Substitutions in an antibody against an Acidilobus SpoVT-AbrB domain-containing protein

The target was a SpoVT-AbrB domain-containing protein from Acidilobus, with the sequence: MSSGDEGKVDIGKMLSFIPPASTLYSKQSKIQEKRVKLIHDAAVEQGTLRISKKLATELGITDEAEIAVGGKIRLRLKAAIDESTDDDTSVWANPDEMREHGIADRSTVSVRSPK

The starting binder was an antibody variable fragment, with each chain numbered sequentially from its first residue: VH: EVQLVESGGGLVRPGRSLRLSCTVSGFEVSYSFISWVRQAPGKGLEWISFITGSGSGDTKEYAASVKGRFTISRDDSKNIAYLQMNSLKTEDTAVYYCTRVIKYRTADSSYALLAVWGQGTTVTVSS VL: DIQMTQSPSSLSASVGDRVTITCRTSQDISKSLAWYQQKPGKAPKLLIFDASKLHTGVPSRFSGSGSGTVFTLTISSLQPEDFAAYYCQQSKNNRLTFGQGTRLEIK

The two are predicted to dock like this:
């Protein structure tokens, strides 16, 4: 699969190592959180949070995400970036794992990057 | 809570056309990835077509057995996916399922799941 | 396309038996493989994804293993409700091809 495309010219990569001035000037803290609806989804593995590409980009999430409920529960989960939805108001998690921690289906949680 | 209901199946003569509909209901319908899978009587599952969501450019894929004859499409305003089947052959006789595809990526892997299936609609092509 | 070959095509087994179904792929798909169960007259149901991860609600007697080009589905203690057809499906790319299926019959 991957070997056929490696000969293409990549002008974007050459330009990407010189940050634009607006990127340097406007770089804001990526430590944000957003309140979202947590949906139990049997297809999500324990230890994993499924999150839309749109929301992951907004919150600076790449490899891991953290969810918080009620100020007492904090779970660090591997991020699974969902490319099949633009829903940035929900996240999806394993039903058995959420029940173990007392997190109900469709409950509101805070999501952020772990940093 | 996504549901899919297929319709439009029936008996049709070879060489004719038929349009299947997949009515999608649920919160996520506007950006659904949809696949069609068919199953001939007494045979296994055959993937036949795939369409990405509108935010991913409406990319379409087809199995060789139907490419050039079948067209997948989607009307997001009506929450309906379609399979236009032209130049039908007797070997197209099957139950046709539409499926909701969940596609995601982690640091280490990428996969697609056929997590939600419709009940199927039967197409019979005979003279 | 990535070809998926299941073996055996059919088998008979008794309640309580350990059953293994194999799926071979024509090229390396890493762990991008799913298993489905289909009972007569019904749509398929997801059992296993990412080669070995059990979909929620699936009994623990089901397990999957493998990577690359060879994958197995195992039922450790066969139950009467496990009479069904089983399909592997590759998810390495958007051409979501299936194996030809394995029919499991209860003796």
């Amino acid at each position: 699969m991957s070997s056929g495309d490696e000969g293409k010219v990549d002008i974007g990569k050459m330009l990407s190592f010189i940050p634009p001035a607006s990127t340097l000037y406007s770089k804001q803290s990526k430590i944000q959180e957003k309140r979202v609806k947590l949906i139990h989804d049997a297809a999500v593995e324990q230890g994993t949070l499924r999150i839309s590409k749109k929301l992951a980009t907004e919150l600076g999430i790449t490899d891991e995400a953290e969810i918080a409920v009620g100020g007492k529960i904090r779970l660090r989960l591997k991020a699974a970036i969902d490319e099949s939805t633009d829903d940035d108001t929900s996240v999806w998690a394993n039903p058995d794992e959420m029940r173990e921690h007392g997190i109900a289906d469709r409950s509101t949680v805070s999501v952020r990057s772990p940093k | 809570e996504v549901q899919l209901v297929e319709s439009g199946g029936g008996l049709v003569r070879p060489g004719r056309s038929l349009r299947l509909s997949c009515t999608v209901s649920g919160f996520e319908v506007s950006y659904s990835f949809i696949s069609w899978v068919r199953q001939a009587p007494g045979k296994g599952l055959e993937w036949i077509s795939f369409i990405t969501g509108s935010g991913s450019g409406d990319t379409k894929e087809y199995a060789a057995s139907v490419k050039g004859r079948f067209t997948i499409s989607r009307d997001d305003s009506k929450n309906i996916a379609y399979l236009q089947m032209n130049s039908l052959k007797t070997e197209d006789t099957a139950v046709y399922y539409c499926t909701r595809v969940i596609k995601y990526r982690t640091a280490d892997s990428s996969y697609a799941l056929l997590a939600v299936w419709g009940q199927g609609t039967t197409v019979t092509v005979s003279s | 396309d990535i070809q998926m070959t299941q073996s055996p095509s059919s088998l008979s087994a008794s309640v309580g038996d350990r059953v293994t179904i194999t799926c071979r792929t024509s090229q390396d798909i890493s762990k991008s493989l799913a298993w489905y169960q289909q009972k007569p007259g019904k749509a398929p149901k997801l059992l296993i994804f990412d080669a070995s991860k059990l979909h929620t609600g699936v009994p623990s007697r089901f397990s999957g293993s493998g990577s690359g080009t060879v994958f197995t589905l195992t039922i450790s203690s066969l139950q009467p409700e496990d009479f069904a057809a089983y399909y592997c499906q590759q998810s390495k790319n958007n051409r979501l091809t299936f194996g030809q299926g394995t029919r499991l019959e209860i003796k």

All structures and outcomes described here were computed rather than measured, each effect being inferred by comparing how a structure prediction model scored the interface with and without the substitution.

The first round introduced p.Glu28Ala in CDR-H1 of the heavy chain. Heavy-chain Glu28 made no steady contact with the target in the starting design, which served as the first parent. The model passed its check with predicted affinity flagged up, and the substitution was carried into a new parent. Ala28 did not touch the target either, and several contacts elsewhere disappeared: the hydrogen bond from the side chain of heavy-chain Tyr104 to the backbone of target Ala43, and the packing of light-chain His55 and Thr56 against target Ala42. The contacts therefore did not explain the gain. One possibility is that removing a negative charge helped a loop that faces an acidic stretch of the target, Glu83 to Asp86.

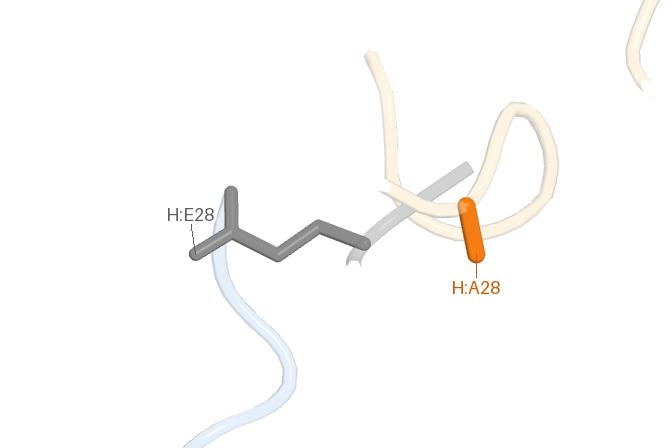
Close-up of heavy-chain p.Glu28Ala, with the old side chain in gray and the new one in orange; target residues are blue in these views, but none lies close enough to be drawn here. The close-ups each come from a single predicted structure, whose polar contacts are dashed; the text goes by what most predictions agree on, which may be fewer bonds.

The next round introduced p.Asn93Gly in CDR-L3 of the light chain. Light-chain Asn93 had no steady contact with the target in the parent. With this substitution in place, the prediction was looser binding, and the parent was retained. Gly93 also made no steady contact. Elsewhere, heavy-chain Gly55 and Lys103 gained backbone hydrogen bonds to target Asp86 and Ser84, and light-chain His55 regained its packing on target Ala42, while heavy-chain Ala107 lost its contact with target Asp63. The gains outnumbered the loss, so the contacts did not account for the result; the extra flexibility that glycine gives a loop may have contributed.

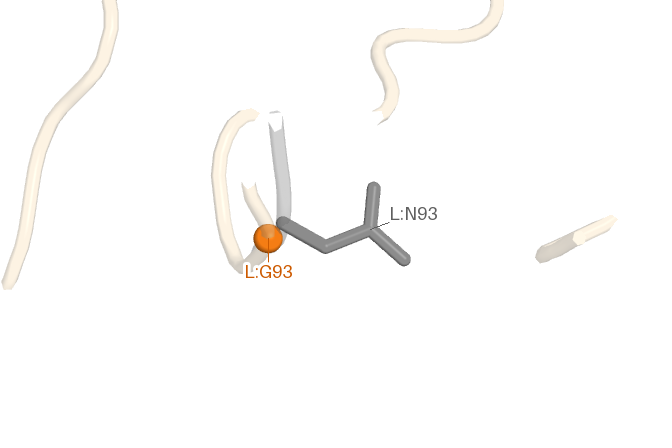
Close-up of light-chain p.Asn93Gly, with the old binder laid onto the new pose and no target residue close enough to be drawn.

The third round introduced p.Thr106Met in CDR-H3 of the heavy chain. Heavy-chain Thr106 rested against target Ala80, a small residue on a strand. The mutation was predicted to boost affinity for the target, and it joined p.Glu28Ala in the parent. Met106 kept the contact with Ala80, although the whole pose shifted. Light-chain Thr56 regained its packing on target Ala42, while heavy-chain Tyr104 and Ala107 lost their contacts with target Asp82 and Asp63. The likely reason is that methionine is longer and more hydrophobic than threonine, and so better suited to covering an apolar strand surface, though the shift in pose makes this less certain.

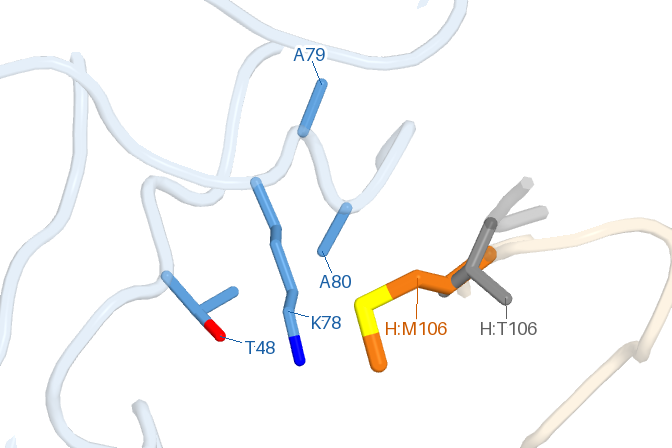
Close-up of heavy-chain p.Thr106Met, with target residues Thr48, Lys78, Ala79 and Ala80 drawn.

The fourth round introduced p.His55Asp in CDR-L2 of the light chain. Light-chain His55 packed against target Ala42 and Ala43, two small residues in a loop. The substitution was evaluated for its effect on binding to the target, and the predicted call was strongly unfavorable, so the parent was unchanged. Asp55 came only marginally near Ala43 and no longer reached Ala42. Its short, charged side chain probably could not replace the packing that histidine had supplied.

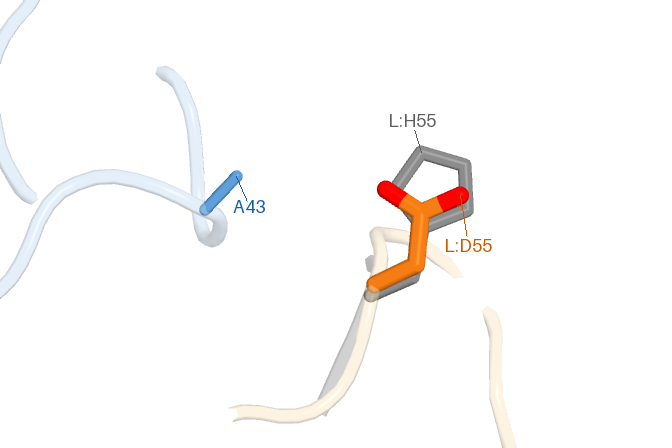
Close-up of light-chain p.His55Asp, with the old binder laid onto the new pose and target residue Ala43 drawn.

The fifth round introduced p.His55Gln at the same light-chain position, where His55 still packed against target Ala42 and Ala43. The model passed its check, but predicted affinity was flagged down, and the parent stood. Gln55 kept its packing on Ala42 and lost that on Ala43. This was a milder setback than the one predicted for aspartate, in keeping with the contact that remained, but the contacts did not clearly show why glutamine fell short of histidine.

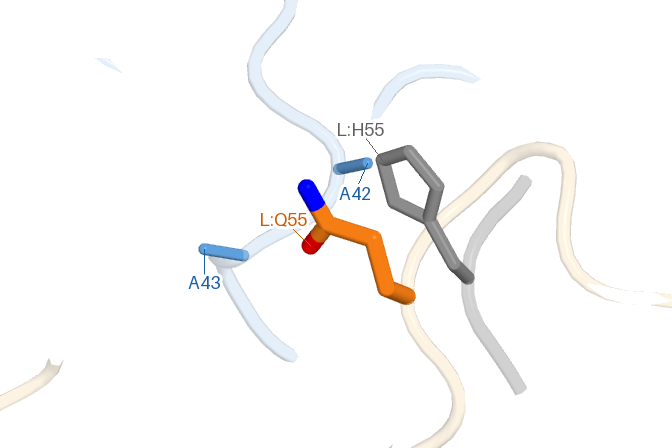
Close-up of light-chain p.His55Gln, with target residues Ala42 and Ala43 drawn.

The sixth round introduced p.Ser56Tyr in CDR-H2 of the heavy chain. Heavy-chain Ser56 lay at the margin of the interface, with only a faint contact to target Glu83. Introducing tyrosine was predicted to give looser binding, and the parent was kept. The new side chain packed on Glu83 and hydrogen-bonded to its backbone, so the predicted loss came despite added contacts. The much larger tyrosine may have been costly to accommodate at this edge.

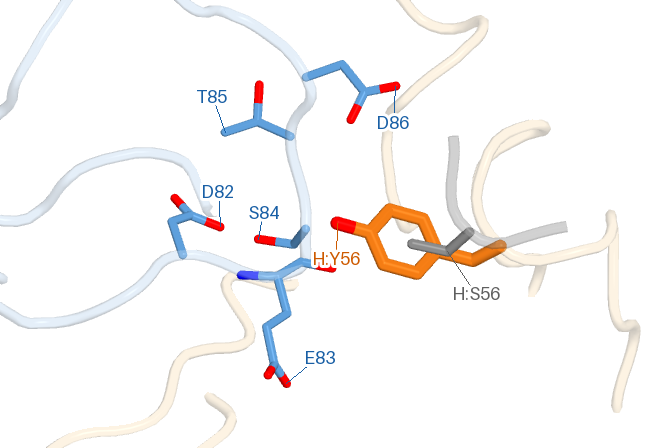
Close-up of heavy-chain p.Ser56Tyr, with target residues Asp82, Glu83, Ser84, Thr85 and Asp86 drawn.

The seventh round introduced p.Phe33Lys in CDR-H1 of the heavy chain. Heavy-chain Phe33 packed against target Glu83 and Ser84. The mutation was predicted to compromise affinity for the target, and the parent did not change. Lys33 packed on Ser84 and formed a backbone-to-backbone hydrogen bond with it, and heavy-chain Tyr31 gained a similar bond with target Asp86. However, Lys33 made neither packing contact nor salt bridge with Glu83. The loss of phenylalanine's broad packing surface probably outweighed the new backbone bonds.

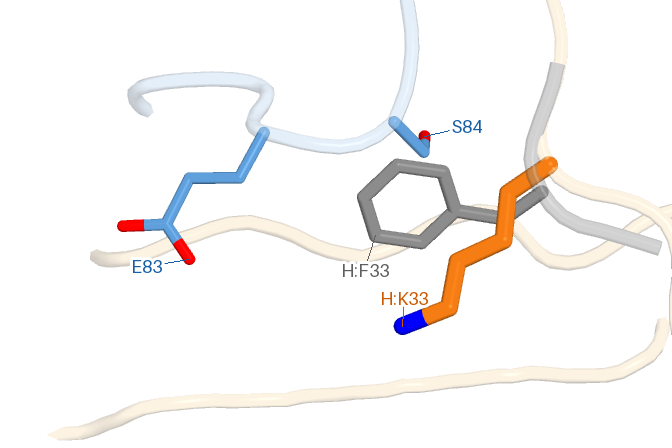
Close-up of heavy-chain p.Phe33Lys, with target residues Glu83 and Ser84 drawn.

The eighth round introduced p.Thr56Lys in CDR-L2 of the light chain. Light-chain Thr56 packed on target Ala42 and held its backbone through two hydrogen bonds, one from the threonine backbone and one from its side chain. Evaluated for its effect on binding to the target, the substitution received an unfavorable predicted call, and the parent remained in place. Lys56 still packed on Ala42, but both hydrogen bonds were gone, which is the likely reason for the loss.

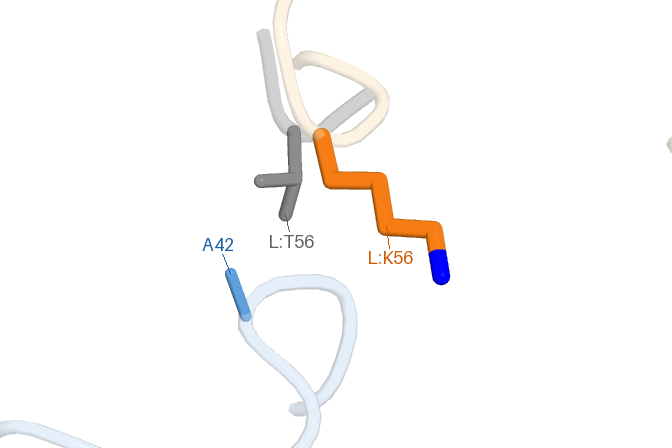
Close-up of light-chain p.Thr56Lys, with the old binder laid onto the new pose and target residue Ala42 drawn.

The ninth round introduced p.Phe33Asp in the heavy chain, again replacing the phenylalanine that packed on target Glu83 and Ser84. The model passed its check with predicted affinity flagged sharply down, and the parent was retained. Asp33 hydrogen-bonded to Ser84, and heavy-chain Gly55 and Ser56 gained hydrogen bonds to Ser84 and Glu83. In exchange, heavy-chain Tyr31 lost its packing on target Asp86, and Lys103 lost its backbone bonds to Glu83 and Ser84. Placing a negative charge beside the acidic Glu83 was probably unfavorable.

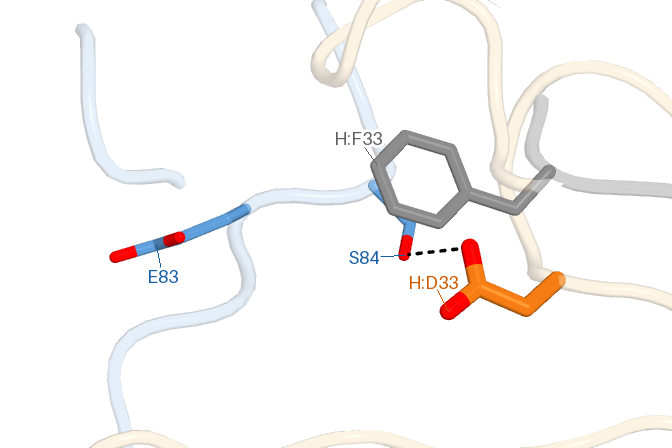
Close-up of heavy-chain p.Phe33Asp, with target residues Glu83 and Ser84 drawn.

The tenth round introduced p.His55Arg in the light chain, where His55 packed on target Ala42 and Ala43. With arginine introduced, the prediction was much tighter binding, and the substitution was added to the parent. Arg55 packed on Ala42 alone, but neighboring light-chain Phe49 now packed on target Val44 and Glu45. That additional aromatic packing may explain the gain better than any contact made by the arginine itself.

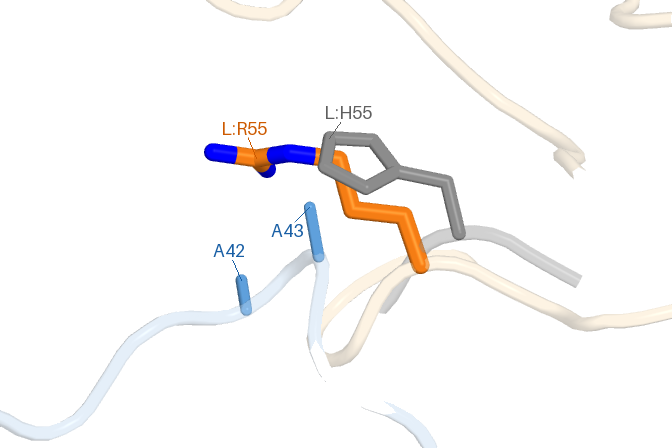
Close-up of light-chain p.His55Arg, with target residues Ala42 and Ala43 drawn.

The eleventh round introduced p.Phe33Ile in the heavy chain, at the residue that packed on target Glu83 and Ser84. The mutation was predicted to compromise affinity for the target, and the parent was unchanged. Ile33 kept its packing on Ser84 but not on Glu83, while heavy-chain Lys103 gained a backbone-to-backbone hydrogen bond with Ser84. Isoleucine is hydrophobic but lacks the flat aromatic ring, and probably covered less of the target surface.

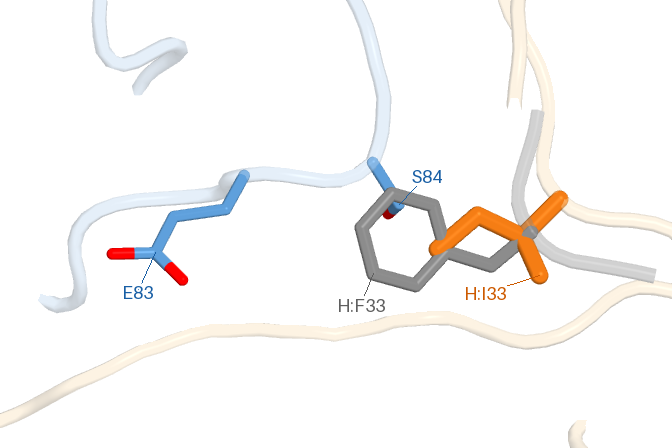
Close-up of heavy-chain p.Phe33Ile, with target residues Glu83 and Ser84 drawn.

The twelfth round introduced p.Thr56Met in the light chain. In the current parent, Thr56 formed a backbone-to-backbone hydrogen bond with target Ala42, packed on Ala42 and Pro95, and hydrogen-bonded through its side chain to Asn94. The substitution was evaluated for its effect on binding to the target, and the predicted call was strongly unfavorable; the parent was kept. Met56 retained the backbone bond and the packing, and extended the latter to Asp96. It lost the bond to Asn94, however, and light-chain Phe49 lost its packing on target Val44 and Glu45. Methionine's inability to replace threonine's hydroxyl group is a likely contributor.

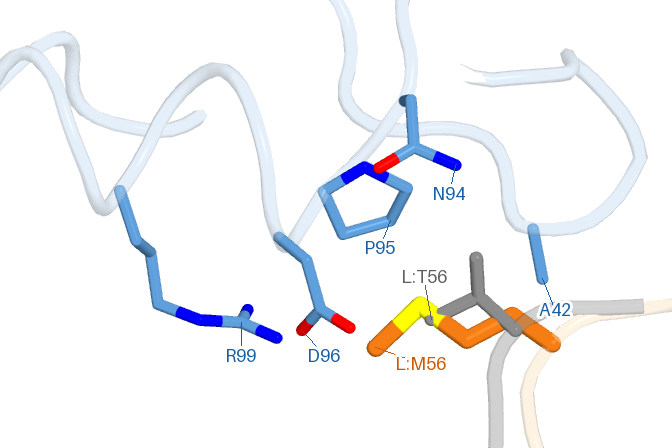
Close-up of light-chain p.Thr56Met, with target residues Ala42, Asn94, Pro95, Asp96 and Arg99 drawn.

The thirteenth round introduced p.Phe33His in the heavy chain, once more at the residue packed on target Glu83 and Ser84. The model passed its check, with predicted affinity flagged sharply down, and the parent stood. His33 packed on Ser84 only. Heavy-chain Tyr31 gained packing on target Asp87 and Ser56 a side-chain hydrogen bond to the backbone of Glu83, while light-chain Phe49 lost its contact with Val44. Histidine is aromatic but smaller and more polar than phenylalanine, and probably a poorer packing partner here.

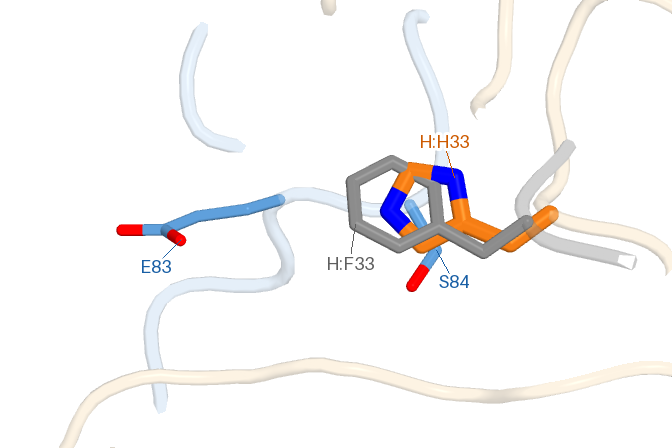
Close-up of heavy-chain p.Phe33His, with target residues Glu83 and Ser84 drawn.

The fourteenth round introduced p.Arg55Val in the light chain, where Arg55 packed on target Ala42. Introducing valine was predicted to leave binding steady, and the parent kept its arginine. Val55 packed on Ala42 as well. A positive charge therefore did not appear essential at this position; the shared packing on Ala42 may be what mattered.

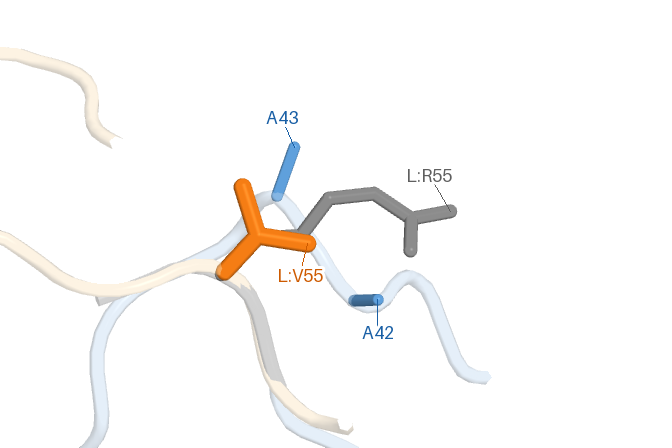
Close-up of light-chain p.Arg55Val, with target residues Ala42 and Ala43 drawn.

The fifteenth round introduced p.Lys103Leu in CDR-H3 of the heavy chain. Lys103 was bound through its backbone to target Glu83 and Ser84; its salt bridge with Glu83, present in the starting design, was not seen in this parent. The mutation was predicted to compromise affinity for the target, and the parent was retained. Leu103 preserved both backbone bonds and added packing on Glu83, although the pose shifted. Removing a positive charge from an acidic neighborhood offers a plausible, though unproven, reason.

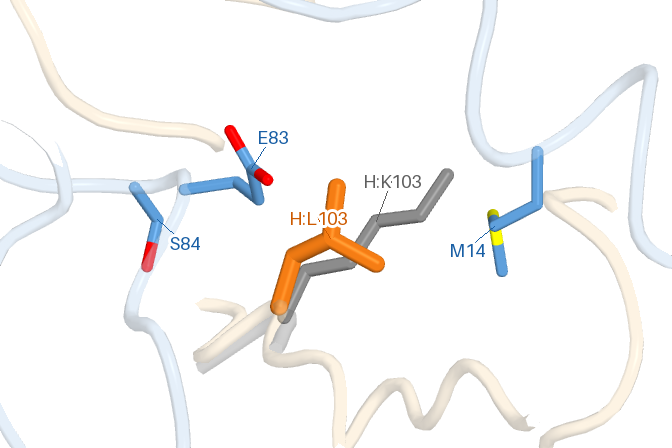
Close-up of heavy-chain p.Lys103Leu, with the old binder laid onto the new pose and target residues Met14, Glu83 and Ser84 drawn.

The sixteenth round introduced p.Tyr104Gly in CDR-H3 of the heavy chain. Tyr104 packed against target Arg50 and Ala80. Evaluated for its effect on binding to the target, the substitution drew a strongly unfavorable predicted call, and the parent did not change. Gly104 had only a marginal contact with target Ile81, and light-chain Phe49 lost its packing on Glu45. With no side chain, glycine could not fill the space that tyrosine had occupied.

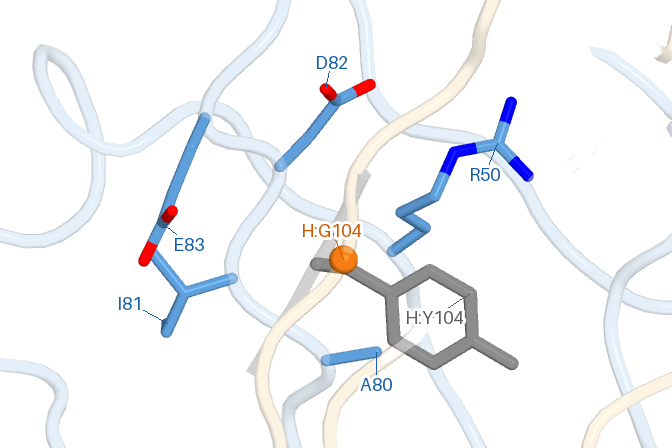
Close-up of heavy-chain p.Tyr104Gly, with target residues Arg50, Ala80, Ile81, Asp82 and Glu83 drawn.

The seventeenth round introduced p.Tyr104Phe at the same heavy-chain position, where tyrosine packed on target Arg50 and Ala80. The model passed its check with predicted affinity flagged down, and the parent was kept. Phe104 preserved both packing contacts, and heavy-chain Lys103 gained a backbone-to-backbone hydrogen bond with Ser84. The only chemical difference was the missing hydroxyl group, which suggests that it contributed, although the parent showed no steady hydrogen bond from it.

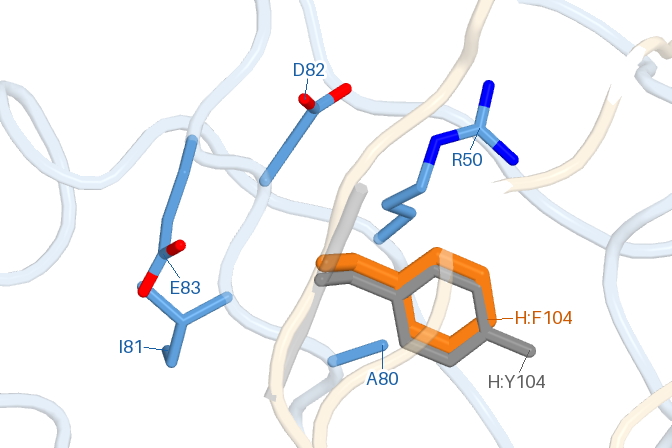
Close-up of heavy-chain p.Tyr104Phe, with target residues Arg50, Ala80, Ile81, Asp82 and Glu83 drawn.

The best design overall was the parent established in the tenth round, carrying heavy-chain p.Glu28Ala and p.Thr106Met and light-chain p.His55Arg, and it was predicted to bind far better than the starting antibody: VH: EVQLVESGGGLVRPGRSLRLSCTVSGFAVSYSFISWVRQAPGKGLEWISFITGSGSGDTKEYAASVKGRFTISRDDSKNIAYLQMNSLKTEDTAVYYCTRVIKYRMADSSYALLAVWGQGTTVTVSS VL: DIQMTQSPSSLSASVGDRVTITCRTSQDISKSLAWYQQKPGKAPKLLIFDASKLRTGVPSRFSGSGSGTVFTLTISSLQPEDFAAYYCQQSKNNRLTFGQGTRLEIK

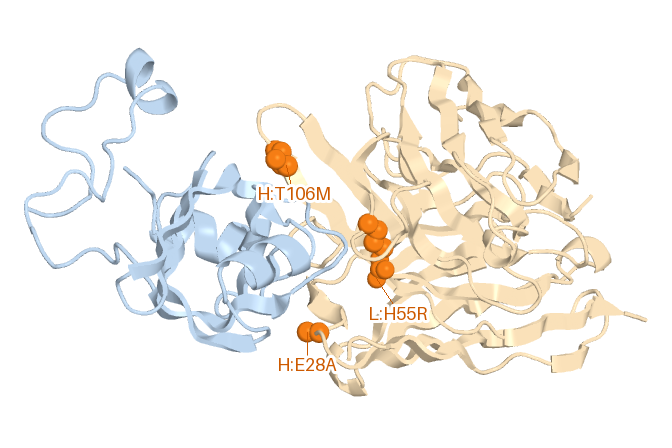
The whole final complex, with the target in pale blue, the binder in pale orange, and the side chains that differ from the starting design shown as orange spheres.

Taken together, the predictions favored a binder that packed closely on the target's small and apolar residues while respecting its acidic ones. On the heavy chain, position 33 favored phenylalanine against Glu83 and Ser84: lysine, isoleucine, histidine and aspartate all lost the packing on Glu83 and fared worse, with aspartate and histidine falling furthest. Position 104 favored a complete tyrosine against Arg50 and Ala80, since removing the ring was far more damaging than removing the hydroxyl alone. Position 106 favored a long hydrophobic side chain over Ala80, and position 103 favored lysine over leucine even though its steady contacts ran through the backbone. On the light chain, position 56 favored threonine, whose small side chain could both pack and hydrogen-bond beside Ala42 and Asn94. Position 55 favored arginine or valine packed on Ala42, but that contact alone was not sufficient, because glutamine made it too and fared worse than histidine. The final model also placed heavy-chain Arg105 in a salt bridge with target Glu83 and light-chain Lys53 in one with Glu45; neither was varied, so their importance remains untested. The predictions advised against acidic side chains at heavy-chain position 33 and light-chain position 55, against a bulky tyrosine at heavy-chain position 56, and against glycine at light-chain position 93. They also showed that a count of contacts can mislead, since several substitutions gained contacts and were still predicted to bind less well.